# Designing a nanobody against a 2OG-Fe(II) oxygenase

The target was a 2OG-Fe(II) oxygenase.

Target sequence: MKAPLFEYPTYQYQIKDWEFKKKGLLKRIKEEKFVRTDLQTFETDRQTNKKSYLHYFQDLIKDELWEFVQEAQVTCSMTDVWTVRYQKGDHQTIHNHKSWGFTGILYVEYDPKVHTPTCFVAPWQDPRSDTTSLAYPQNVKEGTIFISPSYTLHFVHPNQVRKHRTIMSFDLLPKLPDHQSVS

Starting nanobody, numbered sequentially along the chain: QLQLVESGGGLVQAGGSLRLSCTASGFAWYMGWFRQGPGKEREFVASILYNGSSINYADSVKGRFTISRDNAKNTLYLQMNSLKSEDTAVYYCAATNVVSARPLLRPGDYDYWGKGTRVTVSS

The predicted pose of the binder on its target:
Amino acid sequence: MKAPLFEYPTYQYQIKDWEFKKKGLLKRIKEEKFVRTDLQTFETDRQTNKKSYLHYFQDLIKDELWEFVQEAQVTCSMTDVWTVRYQKGDHQTIHNHKSWGFTGILYVEYDPKVHTPTCFVAPWQDPRSDTTSLAYPQNVKEGTIFISPSYTLHFVHPNQVRKHRTIMSFDLLPKLPDHQSVS
Amino acid sequence: QLQLVESGGGLVQAGGSLRLSCTASGFAWYMGWFRQGPGKEREFVASILYNGSSINYADSVKGRFTISRDNAKNTLYLQMNSLKSEDTAVYYCAATNVVSARPLLRPGDYDYWGKGTRVTVSS
Repeated sequence: MKAPLFEYPTYQYQIKDWEFKKKGLLKRIKEEKFVRTDLQTFETDRQTNKKSYLHYFQDLIKDELWEFVQEAQVTCSMTDVWTVRYQKGDHQTIHNHKSWGFTGILYVEYDPKVHTPTCFVAPWQDPRSDTTSLAYPQNVKEGTIFISPSYTLHFVHPNQVRKHRTIMSFDLLPKLPDHQSVS
Repeated sequence: QLQLVESGGGLVQAGGSLRLSCTASGFAWYMGWFRQGPGKEREFVASILYNGSSINYADSVKGRFTISRDNAKNTLYLQMNSLKSEDTAVYYCAATNVVSARPLLRPGDYDYWGKGTRVTVSS
């Protein structure tokens, strides 16, 4: 019989009253300065330290964060939040965020008929094949939150359409007893 | 940066009541009250989660004090009844956006602090 040895902790939530919350969120995002990086084809406000919308964003998703901490059994703080916009042809190369903790993605402007959700790379090789496994969050729509370990490699396929794709990402850093390191 | 402003402190006779308020400049996950008496360390009084599902009191105030919050106004309250001379202290409003299902009862758990409001309970 199948005998799983460990579990990879991913979480998915859907924001209630999304259309109302989206309107307020987009208004706050417009207050931030977006830049396009030379090496990556997307716009972002990540360069701004401590976004003006941080506390508004925490309030907006407070109920989903409540569900998350109960399910994951963690104590954490949101250490960063930023917005990424993908115009036609825009993409993001494979990367991760941090060696530990969790990173969340909120799909703010997203059409499941024409857009692709974030692609995640399995943190293991499939022993049955000569290929790396890729996975996508299921049933993603506007107002979906997906939370995964911050070290999980991921990327974004090129946006094929003029309808732009906007996400907000946020980092959750666990509050642990003093970390013991031999570095 | 969250800013916290306390009000409602003052002089009151033992057995009396007083209501403290604290207005926050924005959302906070946990809010709480701490106090520091003369010659004592800052101690926990009460805490409340944003949705009210976790409310905690120090044993010394349980049954006499009631914490509440009004999220629409970002305001925290402490209703203090049956006041004793031992309740004389500077009362501090505290807040954090540490996200936790477990109660946050220590001063080190809170990132934002008010300047405090003095409560004096006379005999």

All structures and binding changes described here were predicted by computation, not observed in experiments.

## The target's helical face and nearby loops

Trial 1 made the binder swap Y50K, which ranked far worse than the starting design. The tyrosine had rested against target K62 and W66, with hydrogen bonds to D63 and the K62 backbone. Lysine gave these up for a salt bridge with target D59, and binder W29 also lost touch with W66. The charge pair apparently could not replace a ring that offered both a broad surface and a hydroxyl group. The starting design remained the reference, the best design so far and the basis for the next trial.

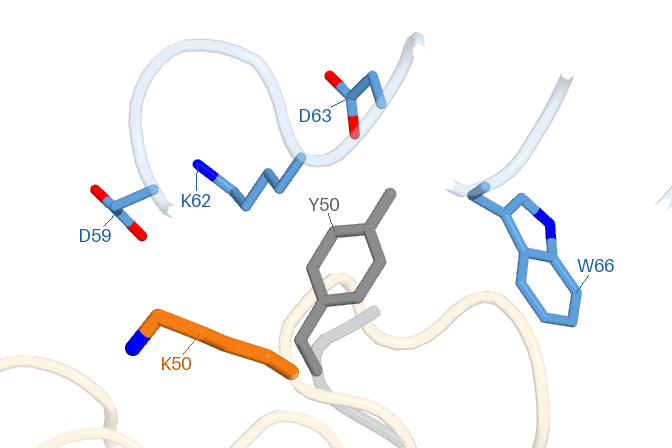
Y50K beside target D59, K62, D63 and W66, with the old side chain in gray, the new one in orange and target residues in blue. The close-ups each come from a single predicted structure, whose polar contacts are dashed; the text follows the consensus of the predictions, so the two can differ.

In trial 2, V98E+Y112T left predicted affinity about the same. Glutamate turned a nonpolar contact with target K175 into a salt bridge, and binder D109 paired with that lysine too. However, T112 lost the tyrosine's faint contact with target H55, while binder W29 and V99 drew away from target W66 and L65, respectively. The gains and losses may have cancelled, and neither swap was kept.

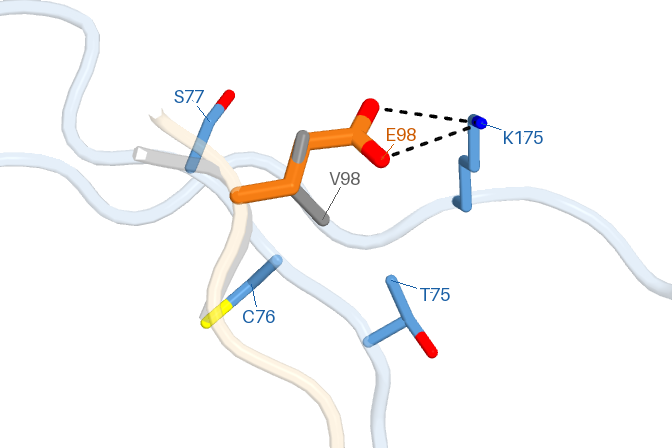
V98E beside target T75, C76, S77 and K175.

F27H, in trial 3, ranked about level with the reference and was set aside. Phenylalanine had lain across target Q58, D59 and K62. Histidine lost Q58 but held the others and added a hydrogen bond to D59, suggesting that a polar ring could serve about as well on this polar stretch of helix.

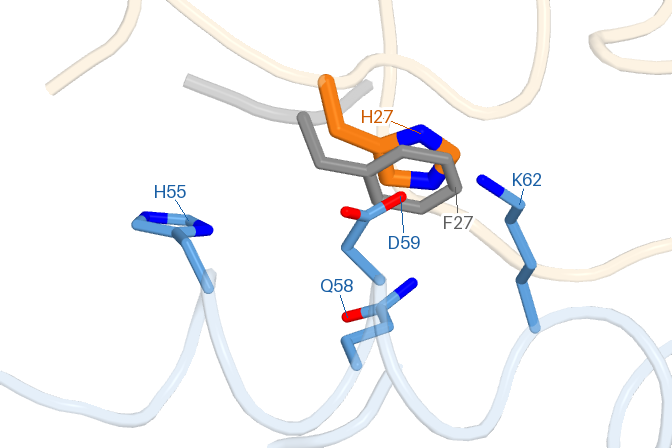
F27H with target H55, Q58, D59 and K62.

Trial 4 introduced Y50L, and the predicted effect was negative. Leucine still touched target K62, but it missed W66 and had no hydroxyl for the tyrosine's hydrogen bonds. Binder N51 picked up a bond to target D63, as it had with Y50K, without rescuing the design. Hydrophobicity alone seemed insufficient at position 50.

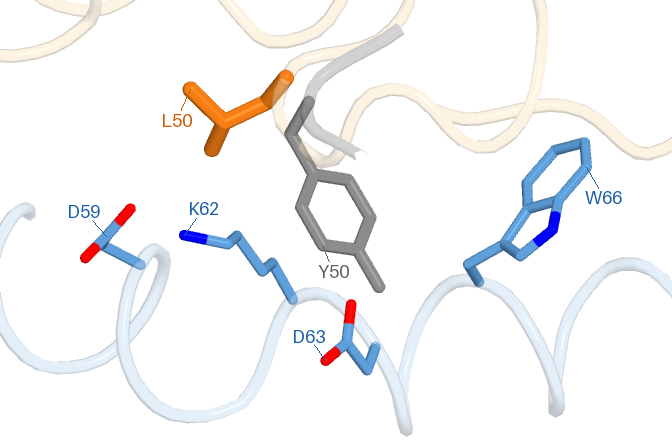
Y50L with target D59, K62, D63 and W66.

The S100D swap of trial 5 made no appreciable difference to predicted binding. Like serine, aspartate sat against target T75 and hydrogen-bonded to it. The added charge found no new partner, and serine stayed.

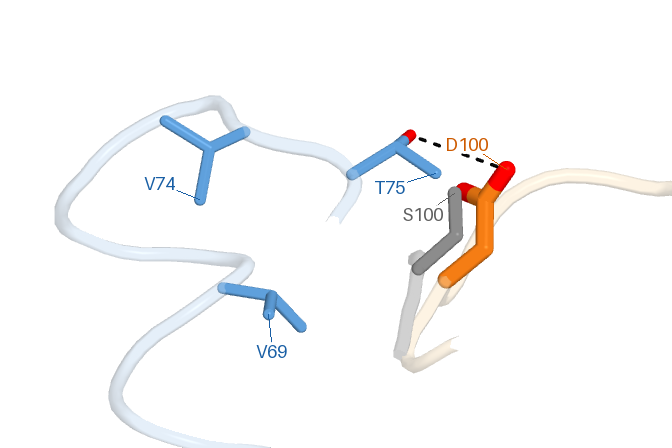
S100D near target V69, V74 and T75.

With V98L, in trial 6, the nanobody was predicted to bind more tightly. Valine had reached only target K175, whereas the longer leucine also met T75 and S77. Elsewhere, binder R106 formed a salt bridge with target D178, and the backbones of binder F27 and G108 hydrogen-bonded to target H55 and K175, respectively. Leucine probably filled the space between the target's strand and loop more completely. This design became the reference.

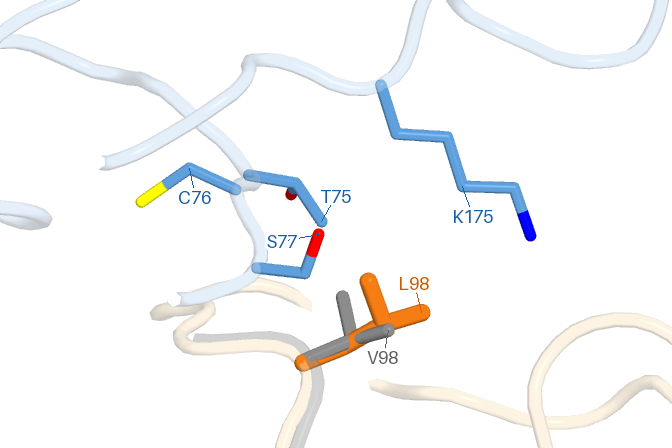
V98L among target T75, C76, S77 and K175.

Trial 7 combined F27S+Y50M, and predicted affinity decreased sharply. Serine merely grazed target H55, giving up the ring's contacts with Q58, D59 and K62. Methionine retained target K62 but lost W66 and the tyrosine's hydrogen bonds. Removing both rings likely stripped much of the support along the helical face, although the trial could not apportion the damage.

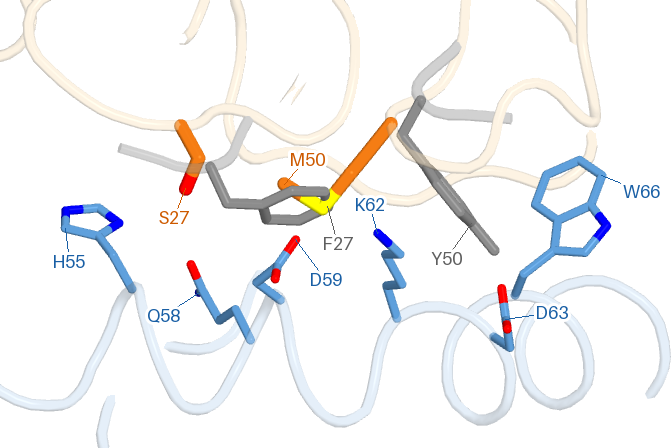
F27S+Y50M along target H55, Q58, D59, K62, D63 and W66.

## The hydrophobic patch around target V69

Trial 8, V99K, produced what was expected to be a much weaker binder. Valine had nestled against target L65 and V69 while its backbone hydrogen-bonded to that of C76. The variant could not be placed reliably on the target, so its contacts were unknown. A plausible explanation was the cost of pushing a long, charged side chain into a nonpolar site.

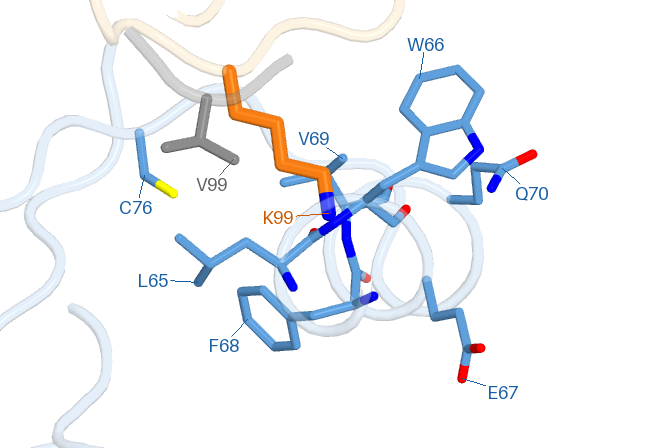
The V99K variant laid onto the earlier design's pose, with target L65, W66, V69 and C76 among the residues drawn.

Predicted affinity increased with A101L in trial 9. Alanine had touched target W66, V69 and Q70. Leucine kept V69, extended to Q73 and V74 in the adjoining loop, and made a backbone hydrogen bond to T75. Binder W29 also gained a hydrogen bond to target Q58, though S100 lost its bond to target T75. The larger nonpolar side chain appeared to use room that alanine had left empty, and A101L joined V98L in the reference.

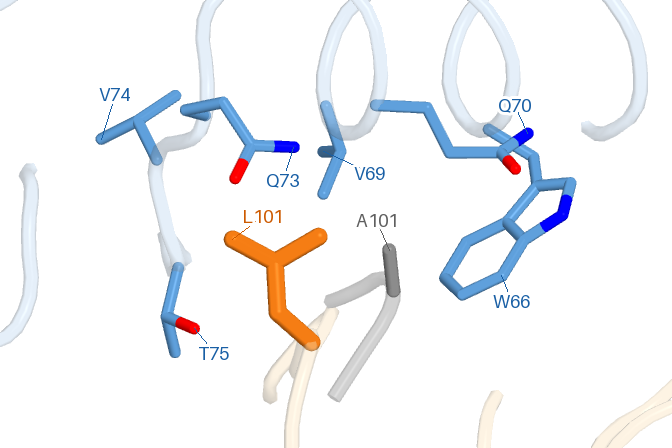
A101L with target W66, V69, Q70, Q73, V74 and T75.

## Around target H55 and Q58

In trial 10, W29Q+L98T ranked worse than the new reference. Glutamine preserved the hydrogen bond to target Q58 but not the tryptophan's broad contact with Q58, K62 and L65. Threonine stayed against target K175 and bonded to S77, while leaving T75 and C76. Both swaps exchanged nonpolar surface for a smaller polar group, and either could have caused the decline.

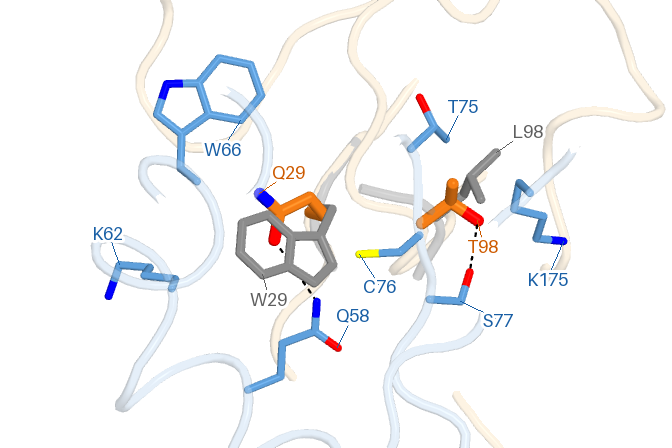
W29Q+L98T with target Q58, K62, W66, T75, C76, S77 and K175.

The F27L+S53G variant of trial 11 was predicted to bind far more weakly. L27 held only target D59, losing Q58, K62 and the backbone bond to H55, and binder L2 and Y112 also parted from H55. Glycine removed just a glancing contact with target W66. The contacts pointed toward the missing ring at position 27, but added backbone flexibility from glycine could not be excluded.

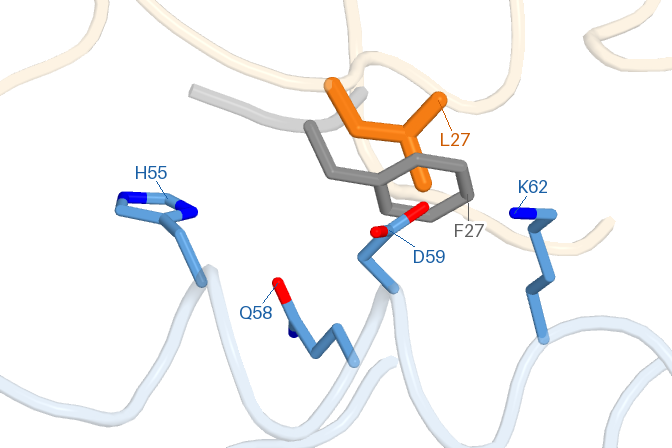
F27L beside target H55, Q58, D59 and K62.

W29Y+R102L had a negative predicted effect in trial 12. Tyrosine still lay against target K62 and L65, but it left Q58 and hydrogen-bonded to the K62 backbone instead. Binder F27 lost its backbone bond to target H55. R102 had lacked a steady partner, and leucine only brushed target S181. The smaller ring may have spanned the helix less well than tryptophan, though the swaps were not tested separately.

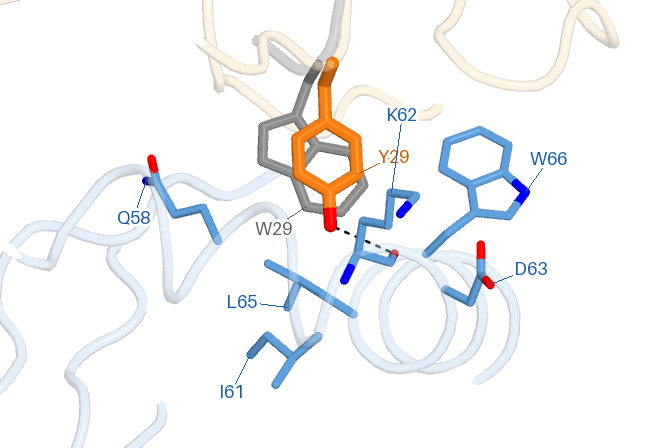
W29Y with target Q58, I61, K62, D63, L65 and W66.

Trial 13 paired L49Y+Y112W and ranked about the same as the reference. Each larger side chain kept its predecessor's partner, target W66 for position 49 and target H55 for position 112. Binder N97 gained hydrogen bonds to target Q58 and the M78 backbone, with no evident net benefit. Extra aromatic bulk seemed to be tolerated here, but it was not carried forward.

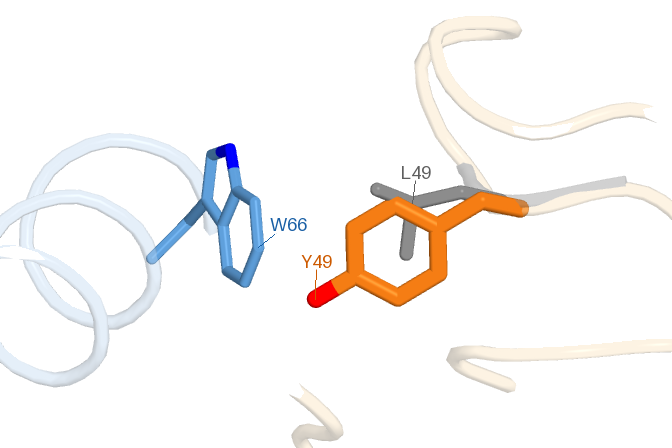
L49Y beside target W66.

## Around target W66 and T75

In trial 14, S100H caused a large decrease in predicted affinity. Serine in this reference only skimmed target W66 and T75, whereas histidine made fuller contact with T75. These contacts did not explain the result. Since aspartate had been tolerated in an earlier reference, the ring's bulk was one possible cause.

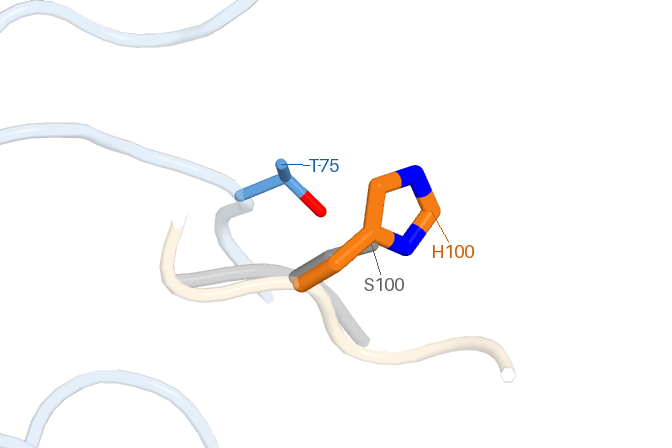
S100H beside target T75.

The predicted effect of S53Y, in trial 15, was roughly neutral. Tyrosine settled against target W66, which serine had scarcely reached, and binder S100 regained its bond to target T75. Meanwhile, binder L98 lost target T75 and C76, and binder L101 lost target V74. Closer contact in one place may have been paid for in another.

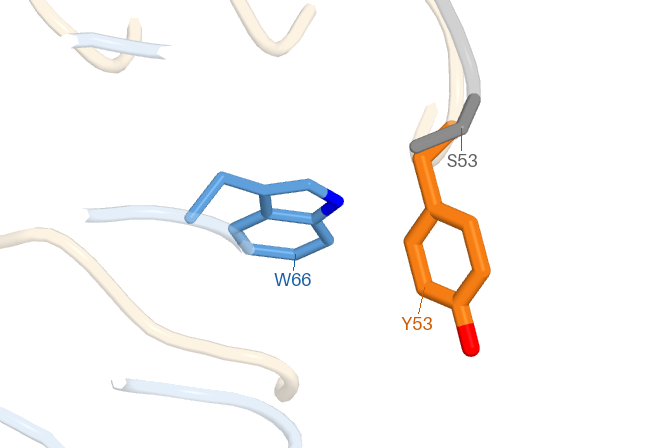
S53Y next to target W66.

Trial 16 tried S53D at the same position, leaving predicted binding essentially unchanged. Aspartate, like serine, stayed at the fringe of target W66. Tolerance of both a large ring and a negative charge suggested a peripheral position, and the reference kept S53.

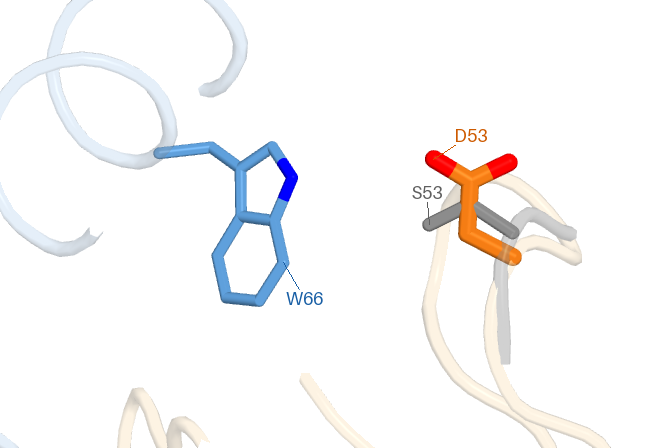
S53D next to target W66.

L49V+N51R ranked far worse in trial 17. Valine maintained contact with target W66, while arginine lay against that ring more fully than asparagine had and formed a salt bridge with target D63. Farther away, binder L101 lost target V74 and its backbone bond to T75. Accommodating the pair may have shifted the binder unfavorably, but neither swap could be blamed alone.

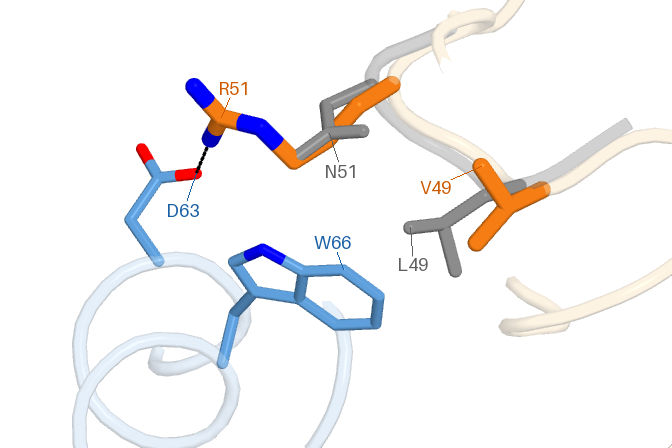
L49V+N51R with target D63 and W66.

Trial 18 made Y30R+V99I, which was expected to be a stronger binder. Neither tyrosine nor arginine at position 30 had a steady target contact. Isoleucine kept the valine's contacts with target W66 and V69 and its backbone bond to C76, and now also pressed against C76. Binder S100 recovered its hydrogen bond to target T75. Binder L101 exchanged target Q73 and V74 for W66, and binder L98 let go of C76. A fuller fit at position 99 was a plausible cause, although an indirect contribution from R30 remained possible. Both swaps were kept.

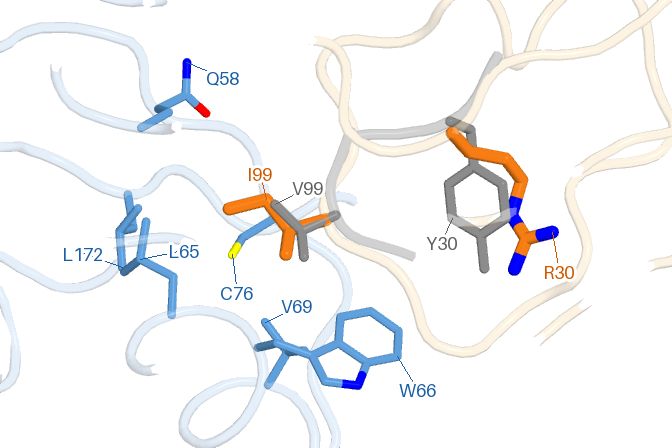
Y30R+V99I with target Q58, L65, W66, V69, C76 and L172.

## The interface as a whole

The best design carried Y30R+V98L+V99I+A101L. It ranked far better than the starting nanobody, and its interface was predicted with confidence.

Final sequence: QLQLVESGGGLVQAGGSLRLSCTASGFAWRMGWFRQGPGKEREFVASILYNGSSINYADSVKGRFTISRDNAKNTLYLQMNSLKSEDTAVYYCAATNLISLRPLLRPGDYDYWGKGTRVTVSS

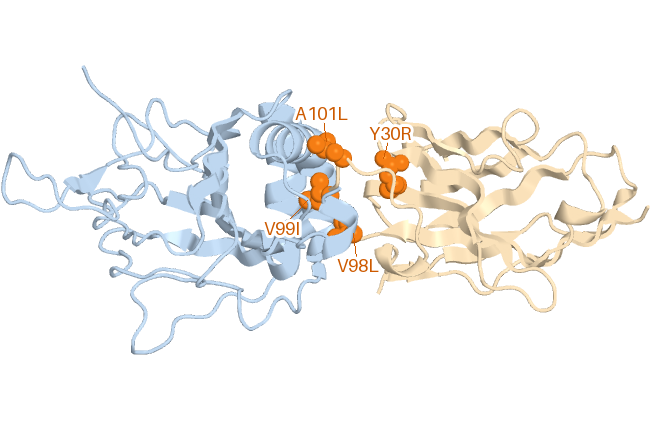
The whole final complex, with the target in pale blue, the binder in pale orange and side chains that differ from the start as orange spheres.

Along the target's helical face, the predictions favored aromatic binder residues: F27 across Q58, D59 and K62, W29 across Q58, K62 and L65, and Y50 against K62 and W66 with a hydrogen bond to D63. Histidine was an acceptable ring at position 27. Every design that replaced W29 or Y50 ranked worse, though only Y50 was tested alone.

Between that face and the target's strand and loops, the predictions favored somewhat larger aliphatic side chains. Binder L98 lay against target T75 and K175, and binder L101 ended against target W66 and Q70, each leucine having helped as a single swap. Binder I99, introduced together with R30, occupied the patch formed by target W66, V69 and C76 and preserved the backbone bond to C76. Binder position 100 suited a small polar residue beside target T75. At the edges, binder L49 and Y112 met target W66 and H55, while binder R106 and D109 paired with target D178 and K175.

The predictions argued against lysine at binder position 99, histidine at 100, and removing the rings that faced the helices. Swaps that introduced a salt-bridging side chain never came with a better ranking. Overall, the predictions favored keeping the aromatic contacts intact and filling the neighboring space with modestly larger nonpolar side chains.